# Mutating a nanobody against a CSD domain-containing protein

Target, a CSD domain-containing protein: MKTGTVKFFNESKGYGFITDDLSKEDFFVHVTGLSGGQIQQNDKVEFDTQEGKKGVNAVNVKKV

Starting nanobody, numbered sequentially along the chain: QVQLVESGGALVQPGGSLRLSCAASGRTDGIIMMRWYRQAPGKEREWVAYIIIDINDKLYEDSVKGRFTISRDDARNTVYLQMNSLKPEDTAVYYCAAEVMEGSYSVTYWGQGTQVTVSS

Predicted structure:
């Protein structure tokens, strides 16, 4: 479980980036990784990271 | 299916300048972020600078801030790293990386690296 701030979310392309509060790294989030409603720049969120051969995505993203 | 080719690495004197290029080819329309990393001998690869394509947001690691500038040329799918006031500690292999949105995932592609040596 990580917390972060939405850097931006592009609704038409269905993706954005979340800045992790602790590491300050930016994580990719796809609209399918949202567990609730829409997010937008500067929203505070909770999220998990999913690692695999293709890289690291934010998943289970929800606004707090 | 993105190929990245870095170029411009060279031997330069301390205080000198160098411009690195990273040319992307293949299916480049999905690229959402371009990054520069570097790896000195015996050390971990470390992040240097990146640009988020959609919003043209640029970020720099603290030790290069004010000395290095990342930029891009959309028409040529090329990203540059202008390195000024070079120091011996900047000596490393510099790698370009592209994050590409493929379906619901971000996939990272890497270039081969270009050697930068700062020495008198």
């Amino acid at each position: 479980m990580k917390t972060g701030t939405v850097k931006f979310f592009n609704e038409s392309k269905g993706y954005g980036f979340i800045t992790d509060d602790l590491s300050k790294e930016d994580f990719f989030v796809h609209v399918t990784g949202l567990s609730g409603g829409q997010i937008q720049q500067n929203d505070k969120v909770e999220f998990d990271t999913q690692e695999g051969k293709k890289g690291v995505n934010a998943v289970n993203v929800k606004k707090v | 299916q993105v190929q990245l080719v870095e170029s411009g690495g060279a031997l330069v004197q301390p205080g000198g300048s160098l411009r690195l290029s990273c040319a992307a080819s293949g299916r480049t329309d999905g690229i959402i972020m371009m990054r520069w990393y570097r790896q000195a001998p015996g050390k971990e690869r470390e992040w240097v600078a990146y640009i988020i394509i959609d919003i043209n947001d640029k970020l720099y690691e603290d030790s290069v801030k004010g000395r290095f500038t990342i930029s891009r040329d959309d028409a040529r799918n090329t990203v540059y790293l202008q390195m000024n006031s070079l120091k011996p500690e900047d000596t490393a292999v510099y790698y370009c990386a592209a994050e590409v949105m493929e379906g619901s995932y971000s996939v990272t592609y890497w270039g081969q690296g270009t050697q930068v040596t700062v020495s008198s």

All structures and binding effects described here are computed, not measured.

## I32→V/D54→E

This mutant ranks far better than the starting nanobody and becomes the current lead. In CDR1, the smaller V32 keeps the target's Y15 and F17 but lets go of F28. In CDR2, E54 retains the aspartate's hydrogen bonds to target N10 and Y15, shifts its packing from F8 and Y15 to F8 and N10, and gives up a salt bridge to K13.

Elsewhere, binder W47 gains a hydrogen bond to target E25, and binder Y50 gains one to the backbone of target D26. The nanobody may be settling into a better fit, though this pair alone cannot show which mutation is responsible.

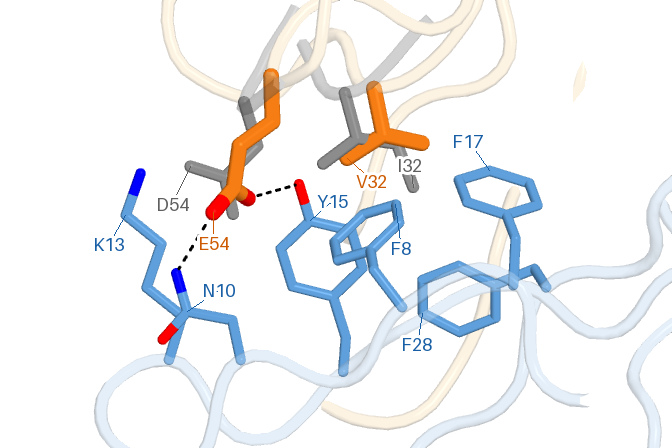
I32→V and D54→E near target F8, N10, Y15 and F17, with old side chains in gray, new ones in orange and target residues in blue. Only one of the repeated predictions is pictured each time, with dashes for its possible hydrogen bonds; the text follows the consensus of the predictions, so the two can differ.

## V32→L/S104→N

Predicted binding is weaker than for the current lead. Leucine at 32 reaches target F28 as well as Y15 and F17. In CDR3, N104 stays against target H30 but loses the backbone hydrogen bond that serine made to N57. The added hydrophobic contact is not enough to improve the pair, and the contacts leave the cause of the drop unsettled.

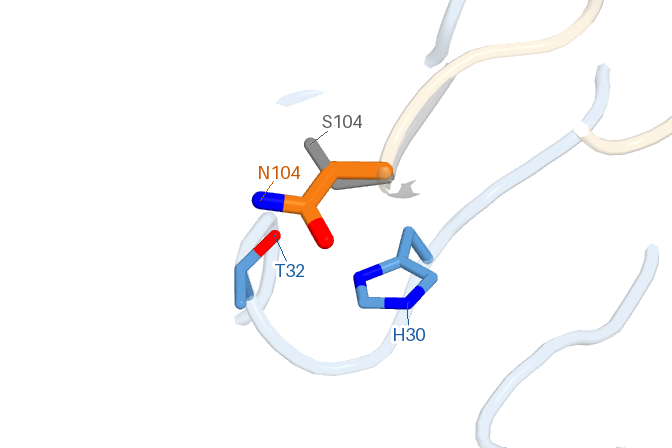
S104→N beside target H30 and T32.

## M33→R/Y105→G

This pair comes out ahead in the prediction. Like methionine, R33 in CDR1 lies against target F17, but it also hydrogen-bonds to the backbone of target D26. Arginine plausibly suits the spot because its aliphatic stem can cover a ring while its tip donates to a carbonyl.

In CDR3, position 105 only grazes target F28 and N57 as either tyrosine or glycine, and binder S104 loses its backbone bond to N57. Both mutations are kept, making the current lead I32→V/M33→R/D54→E/Y105→G.

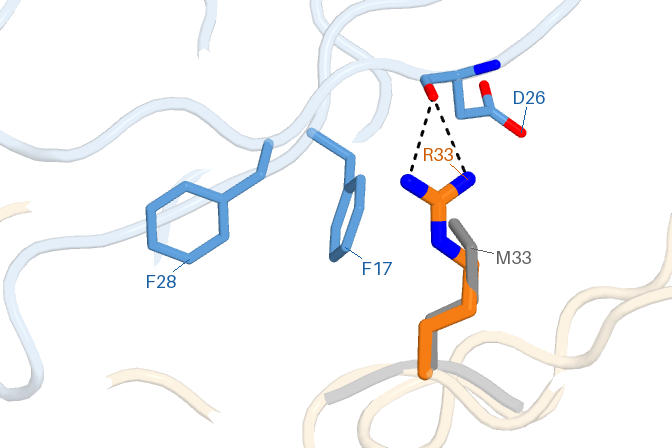
M33→R with target F17, D26 and F28.

## I52→V/V107→D

The mutant ranks worse and is dropped. I52 in CDR2 spans target F8, F17 and D26, whereas valine, one carbon smaller, reaches only the two rings. D107 in CDR3 still rests against target K54 but forms no salt bridge, and the backbone hydrogen bond between binder T108 and K54 disappears. Either the thinner packing or the disturbed CDR3 could account for the result.

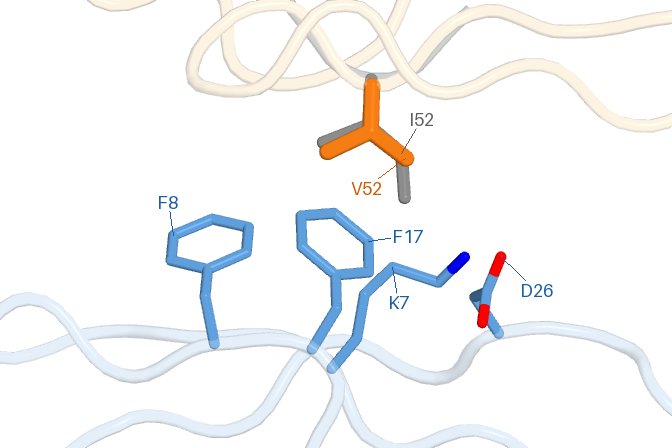
I52→V among target K7, F8, F17 and D26.

## R33→H/Y50→R

Predicted affinity is lower. H33 keeps target F17 but lacks the bond to the D26 backbone. In CDR2, Y50 had hydrogen-bonded to both the side chain and backbone of target D26. R50 replaces those bonds with a salt bridge, while bringing a positive charge close to target K7.

Binder E99 gains contact with target F17, but binder W47 loses E25 and binder V32 loses F28. A salt bridge next to a like charge seems poor compensation for these losses.

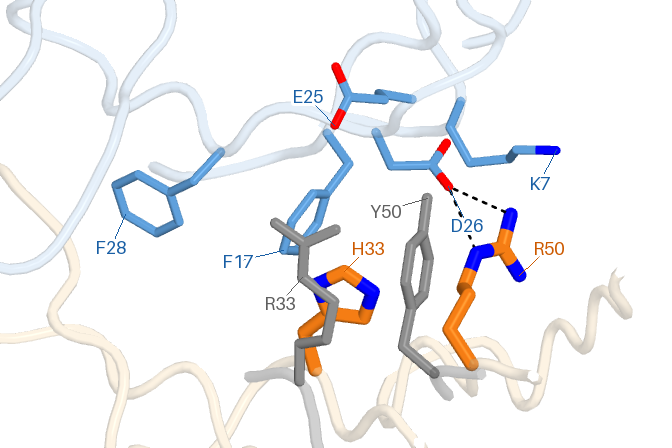
R33→H and Y50→R facing target K7, F17, E25 and D26.

## E54→R/G103→M

This one is expected to be a weaker binder than the current lead. R54 still touches target F8 and N10, but the hydrogen bonds to N10 and Y15 are gone. Glutamate's side chain accepts hydrogen bonds and arginine's donates them, so this patch may prefer an acceptor. In CDR3, M103 turns a marginal contact with target H30 into a backbone hydrogen bond, while binder S104 loses its hold on that histidine.

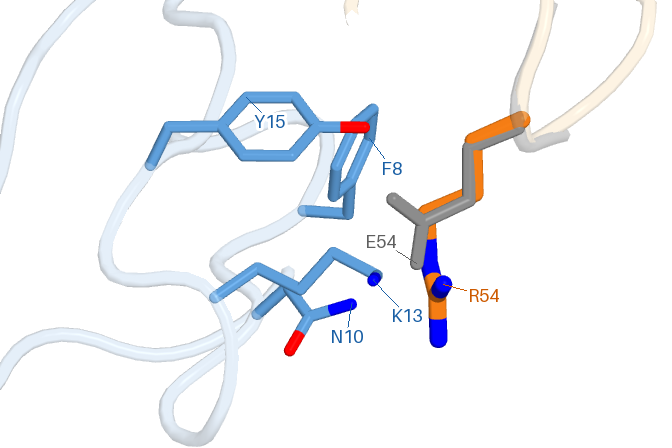
E54→R near target F8, N10, K13 and Y15.

## E99→I/S106→N

These two CDR3 mutations come out far behind in the prediction. E99 only brushes target F28, and I99 has no lasting contact with the target. N106 keeps serine's contact with target F28 and even adds a hydrogen bond to N57. The contacts do not explain so large a loss.

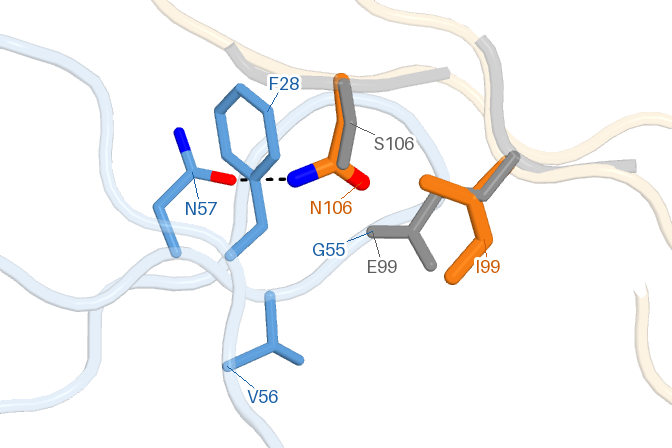
E99→I and S106→N with target F28, G55, V56 and N57.

## I52→M/E99→F

Predicted binding is much weaker. M52 keeps all of isoleucine's partners and adds target K7, while F99 lies against target F17 and F28, where glutamate made only glancing contact with F28. Binder E54 also gains a salt bridge to target K13.

However, the hydrogen bonds from binder R33 to the target D26 backbone and from binder W47 to target E25 both break, and binder V32 leaves F28. The new side chains may win their contacts by displacing their neighbours.

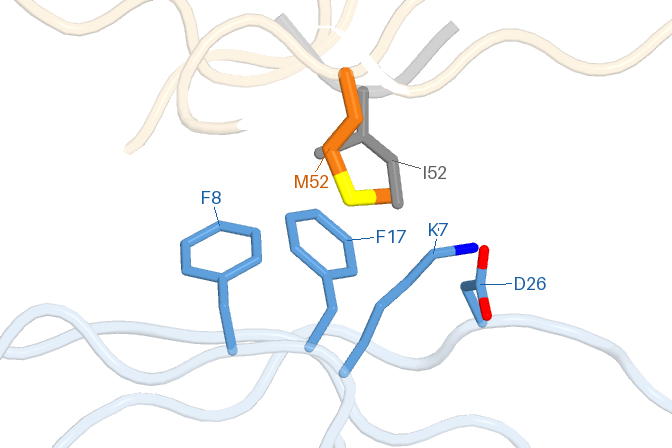
I52→M beside target K7, F8, F17 and D26.

## R33→M/E54→D

Restoring these two starting residues gives a mutant that ranks far worse. M33 covers target F17 but cannot hydrogen-bond to the D26 backbone as arginine does. D54 still bonds to target N10 and Y15, with its packing moving from N10 back to Y15, so any advantage of glutamate probably lies in reach or geometry. At least one of R33 and E54 matters considerably to the prediction.

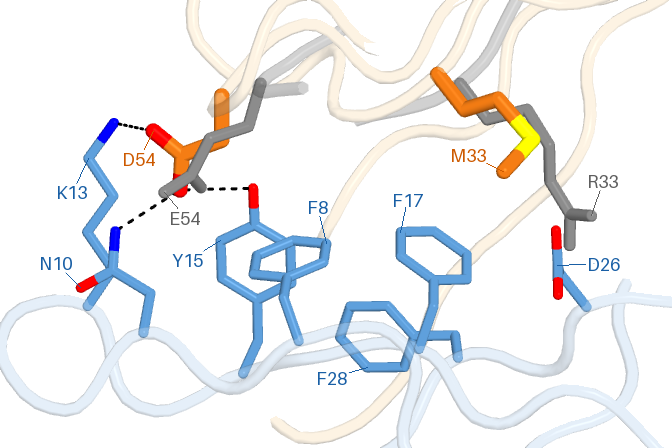
R33→M and E54→D with target F8, N10, Y15, F17 and D26.

## I52→V/G105→I

The pair falls behind the current lead in the prediction. V52 again keeps target F8 and F17 while losing D26, and I105 makes firmer contact with target N57 than glycine does. Valine at 52 has now ranked worse with two different partners, which suggests that isoleucine's extra carbon is useful.

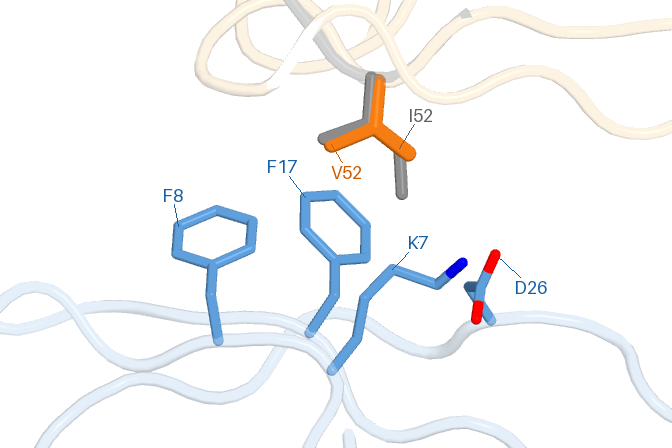
I52→V against target F8 and F17, with K7 and D26 nearby.

## D29→E/S104→D

Predicted affinity is essentially unchanged, so the current lead stays. Position 29 in CDR1 makes no persistent target contact with either acid. D104 keeps target H30 and adds T32, while binder T108 loses its backbone bond to target K54. These changes may be minor, or they may cancel.

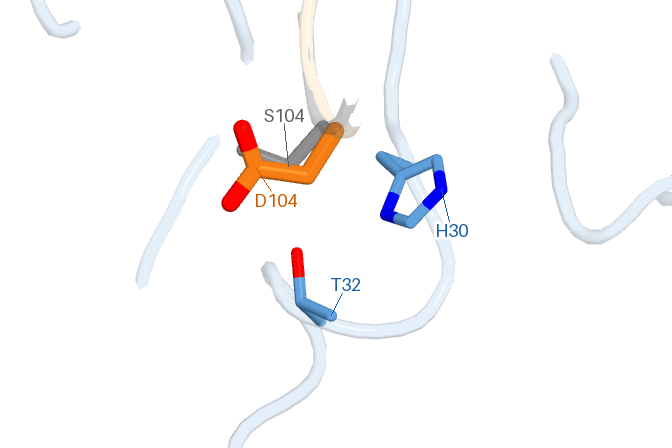
S104→D next to target H30 and T32.

## I55→E/S104→Y

A weaker binder is expected here. I55 in CDR2 touches target K7 and F8. Glutamate keeps only F8 and makes no salt bridge with the lysine, so nonpolar contact may serve this position better than an opposite charge. Y104 also trades target H30 for T32, which could contribute.

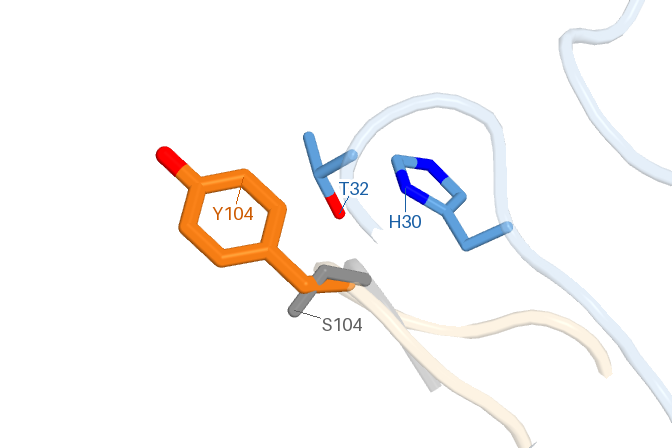
S104→Y near target H30 and T32.

## I52→F/S104→T

This mutant ranks worse. Both new side chains add contacts: F52 reaches target K7 on top of F8, F17 and D26, and T104 touches target T32 as well as H30. Binder E54 gains a salt bridge to target K13 too.

Meanwhile, binder W47 comes away from target E25, and binder Y50 loses its bond to the D26 backbone. A rigid ring at 52 may be too bulky to let that edge of the interface close.

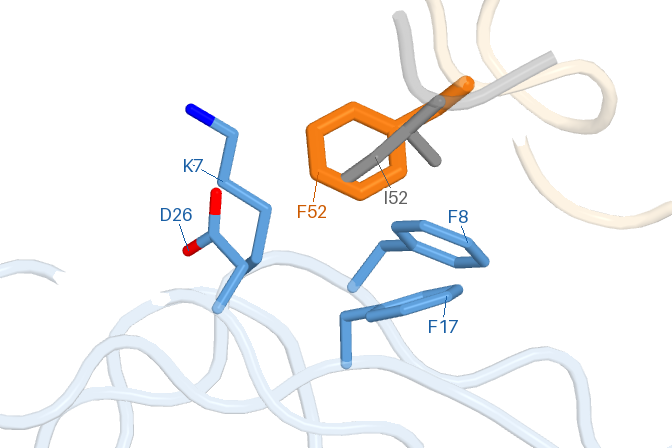
I52→F among target K7, F8, F17 and D26.

## I52→D/G105→F

Predicted affinity is far lower. D52 forms a salt bridge with target K7 but abandons F8, F17 and D26. Binder R33 switches from the backbone of target D26 to a salt bridge with its side chain, ending up near the like charge of K7, and binder W47 loses E25.

F105 adds packing against target G52 and N57 without rescuing the pair. The likeliest problem is a carboxylate where the target offers two phenyl rings.

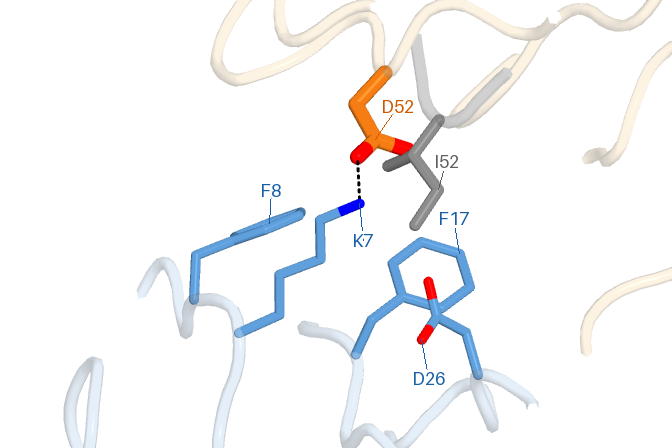
I52→D with target K7, F8, F17 and D26.

## V32→I/G105→Y

This double reversion ranks about level with the current lead and is not kept. I32 touches target Y15, F17 and F28, as V32 does in the current lead, and Y105 only skims F28 and N57. Binder S104 regains its backbone bond to target N57, while binder T108 loses its bond to K54. Since undoing these two costs little, the earlier gains probably came mainly from D54→E and M33→R.

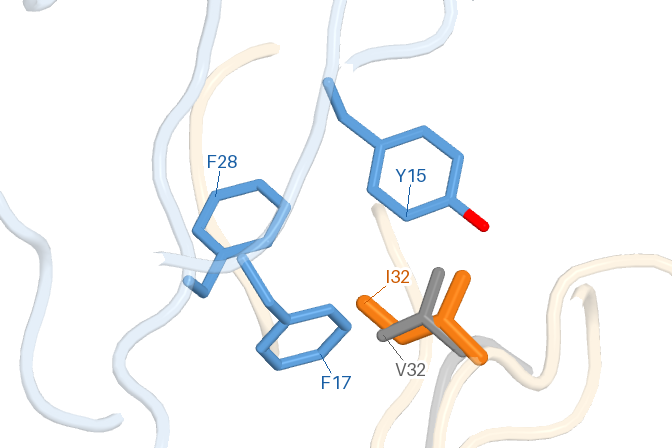
V32→I facing target Y15, F17 and F28.

## S104→D/G105→Y

The prediction shows no clear difference, and the current lead holds. D104 again adds target T32 to H30, Y105 makes only faint contact with target F28, G52 and N57, and the backbone bond from binder T108 to target K54 is lost. This stretch of CDR3 appears to tolerate some substitutions without profiting from them.

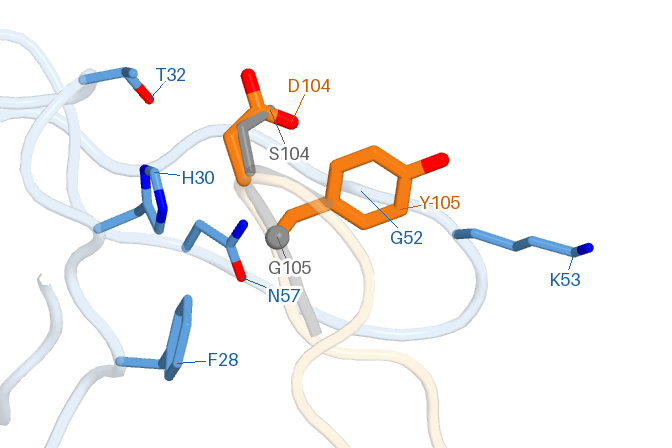
S104→D and G105→Y near target F28, H30, T32, G52 and N57.

## G105→I/T108→D

Predicted binding stays about the same, so neither mutation is carried forward. I105 settles against target N57, which glycine hardly reaches. D108 preserves the hydrogen bond to target K54, as is reasonable for a bond between two backbones. The tolerance of I105 here also points to valine as the liability in I52→V/G105→I.

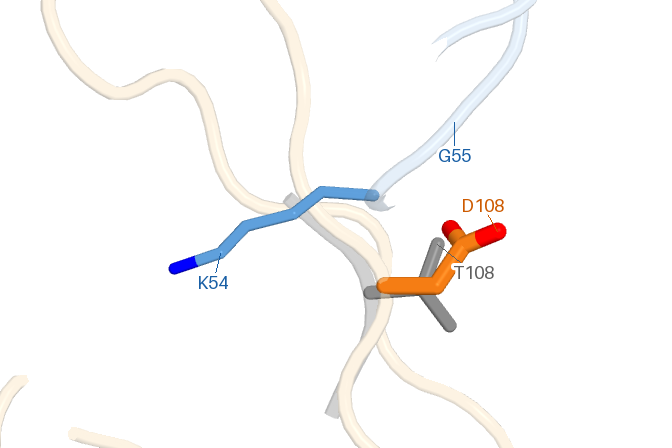
T108→D alongside target K54 and G55.

## R33→I/D57→W

The mutant is expected to be a much weaker binder. I33 keeps target F17 but loses the D26 backbone bond, as histidine and methionine did. In CDR2, W57 still touches target K7 but gives up aspartate's salt bridge to it. Removing the acid also relieves a like-charge approach to target D26, but the lost polar interactions appear to outweigh that.

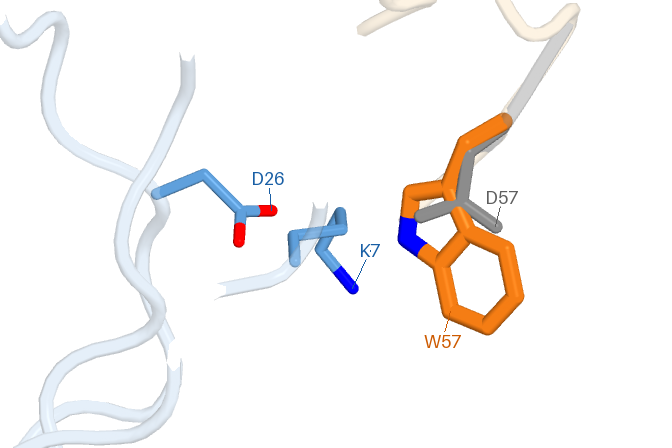
D57→W beside target K7 and D26.

## What this target wants from a binder

The best design overall is I32→V/M33→R/D54→E/Y105→G. It ranks far better than the starting nanobody, and its interface is predicted with confidence.

Final sequence: QVQLVESGGALVQPGGSLRLSCAASGRTDGIVRMRWYRQAPGKEREWVAYIIIEINDKLYEDSVKGRFTISRDDARNTVYLQMNSLKPEDTAVYYCAAEVMEGSGSVTYWGQGTQVTVSS

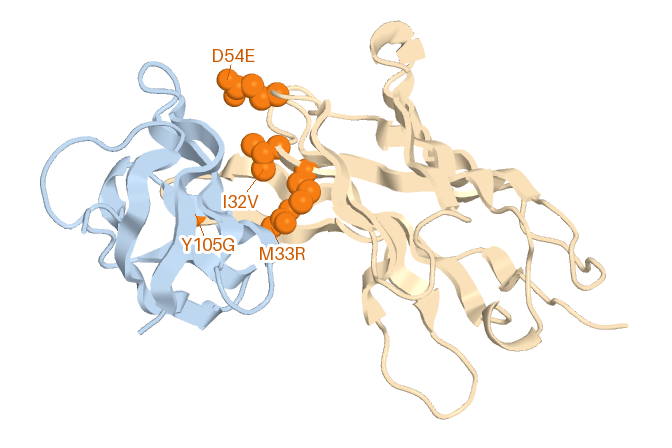
The whole final complex, with the target in pale blue, the binder in pale orange and the side chains that differ from the start as orange spheres.

The predictions favor moderately sized hydrophobic side chains over the target's aromatic F8, Y15, F17 and F28, supplied by binder V32, I52, I55 and M101. Valine or isoleucine seems to serve at 32. Position 52 looks stricter: every mutant with a smaller, longer, aromatic or charged residue there ranks worse, although each carries a second mutation.

Around that core, they favor well-placed polar groups. Arginine at 33 covers target F17 and reaches the D26 backbone, while glutamate at 54 hydrogen-bonds to target N10 and Y15. Binder Y50 holds target D26, framework W47 holds target E25, and binder D57 pairs with target K7.

CDR3 lies along target F28, H30 and K54. Binder positions 105 and 108 look permissive and 104 accepts aspartate, whereas both mutants that replace binder E99 with a hydrophobic residue rank far worse.

The predictions argue against putting charge at 52 or 55, swapping Y50 or E54 for arginine, and adding bulk that disturbs the hydrogen bonds to target E25 and D26. An extra contact or salt bridge is no guarantee of stronger predicted binding, so check what the neighbouring residues lose.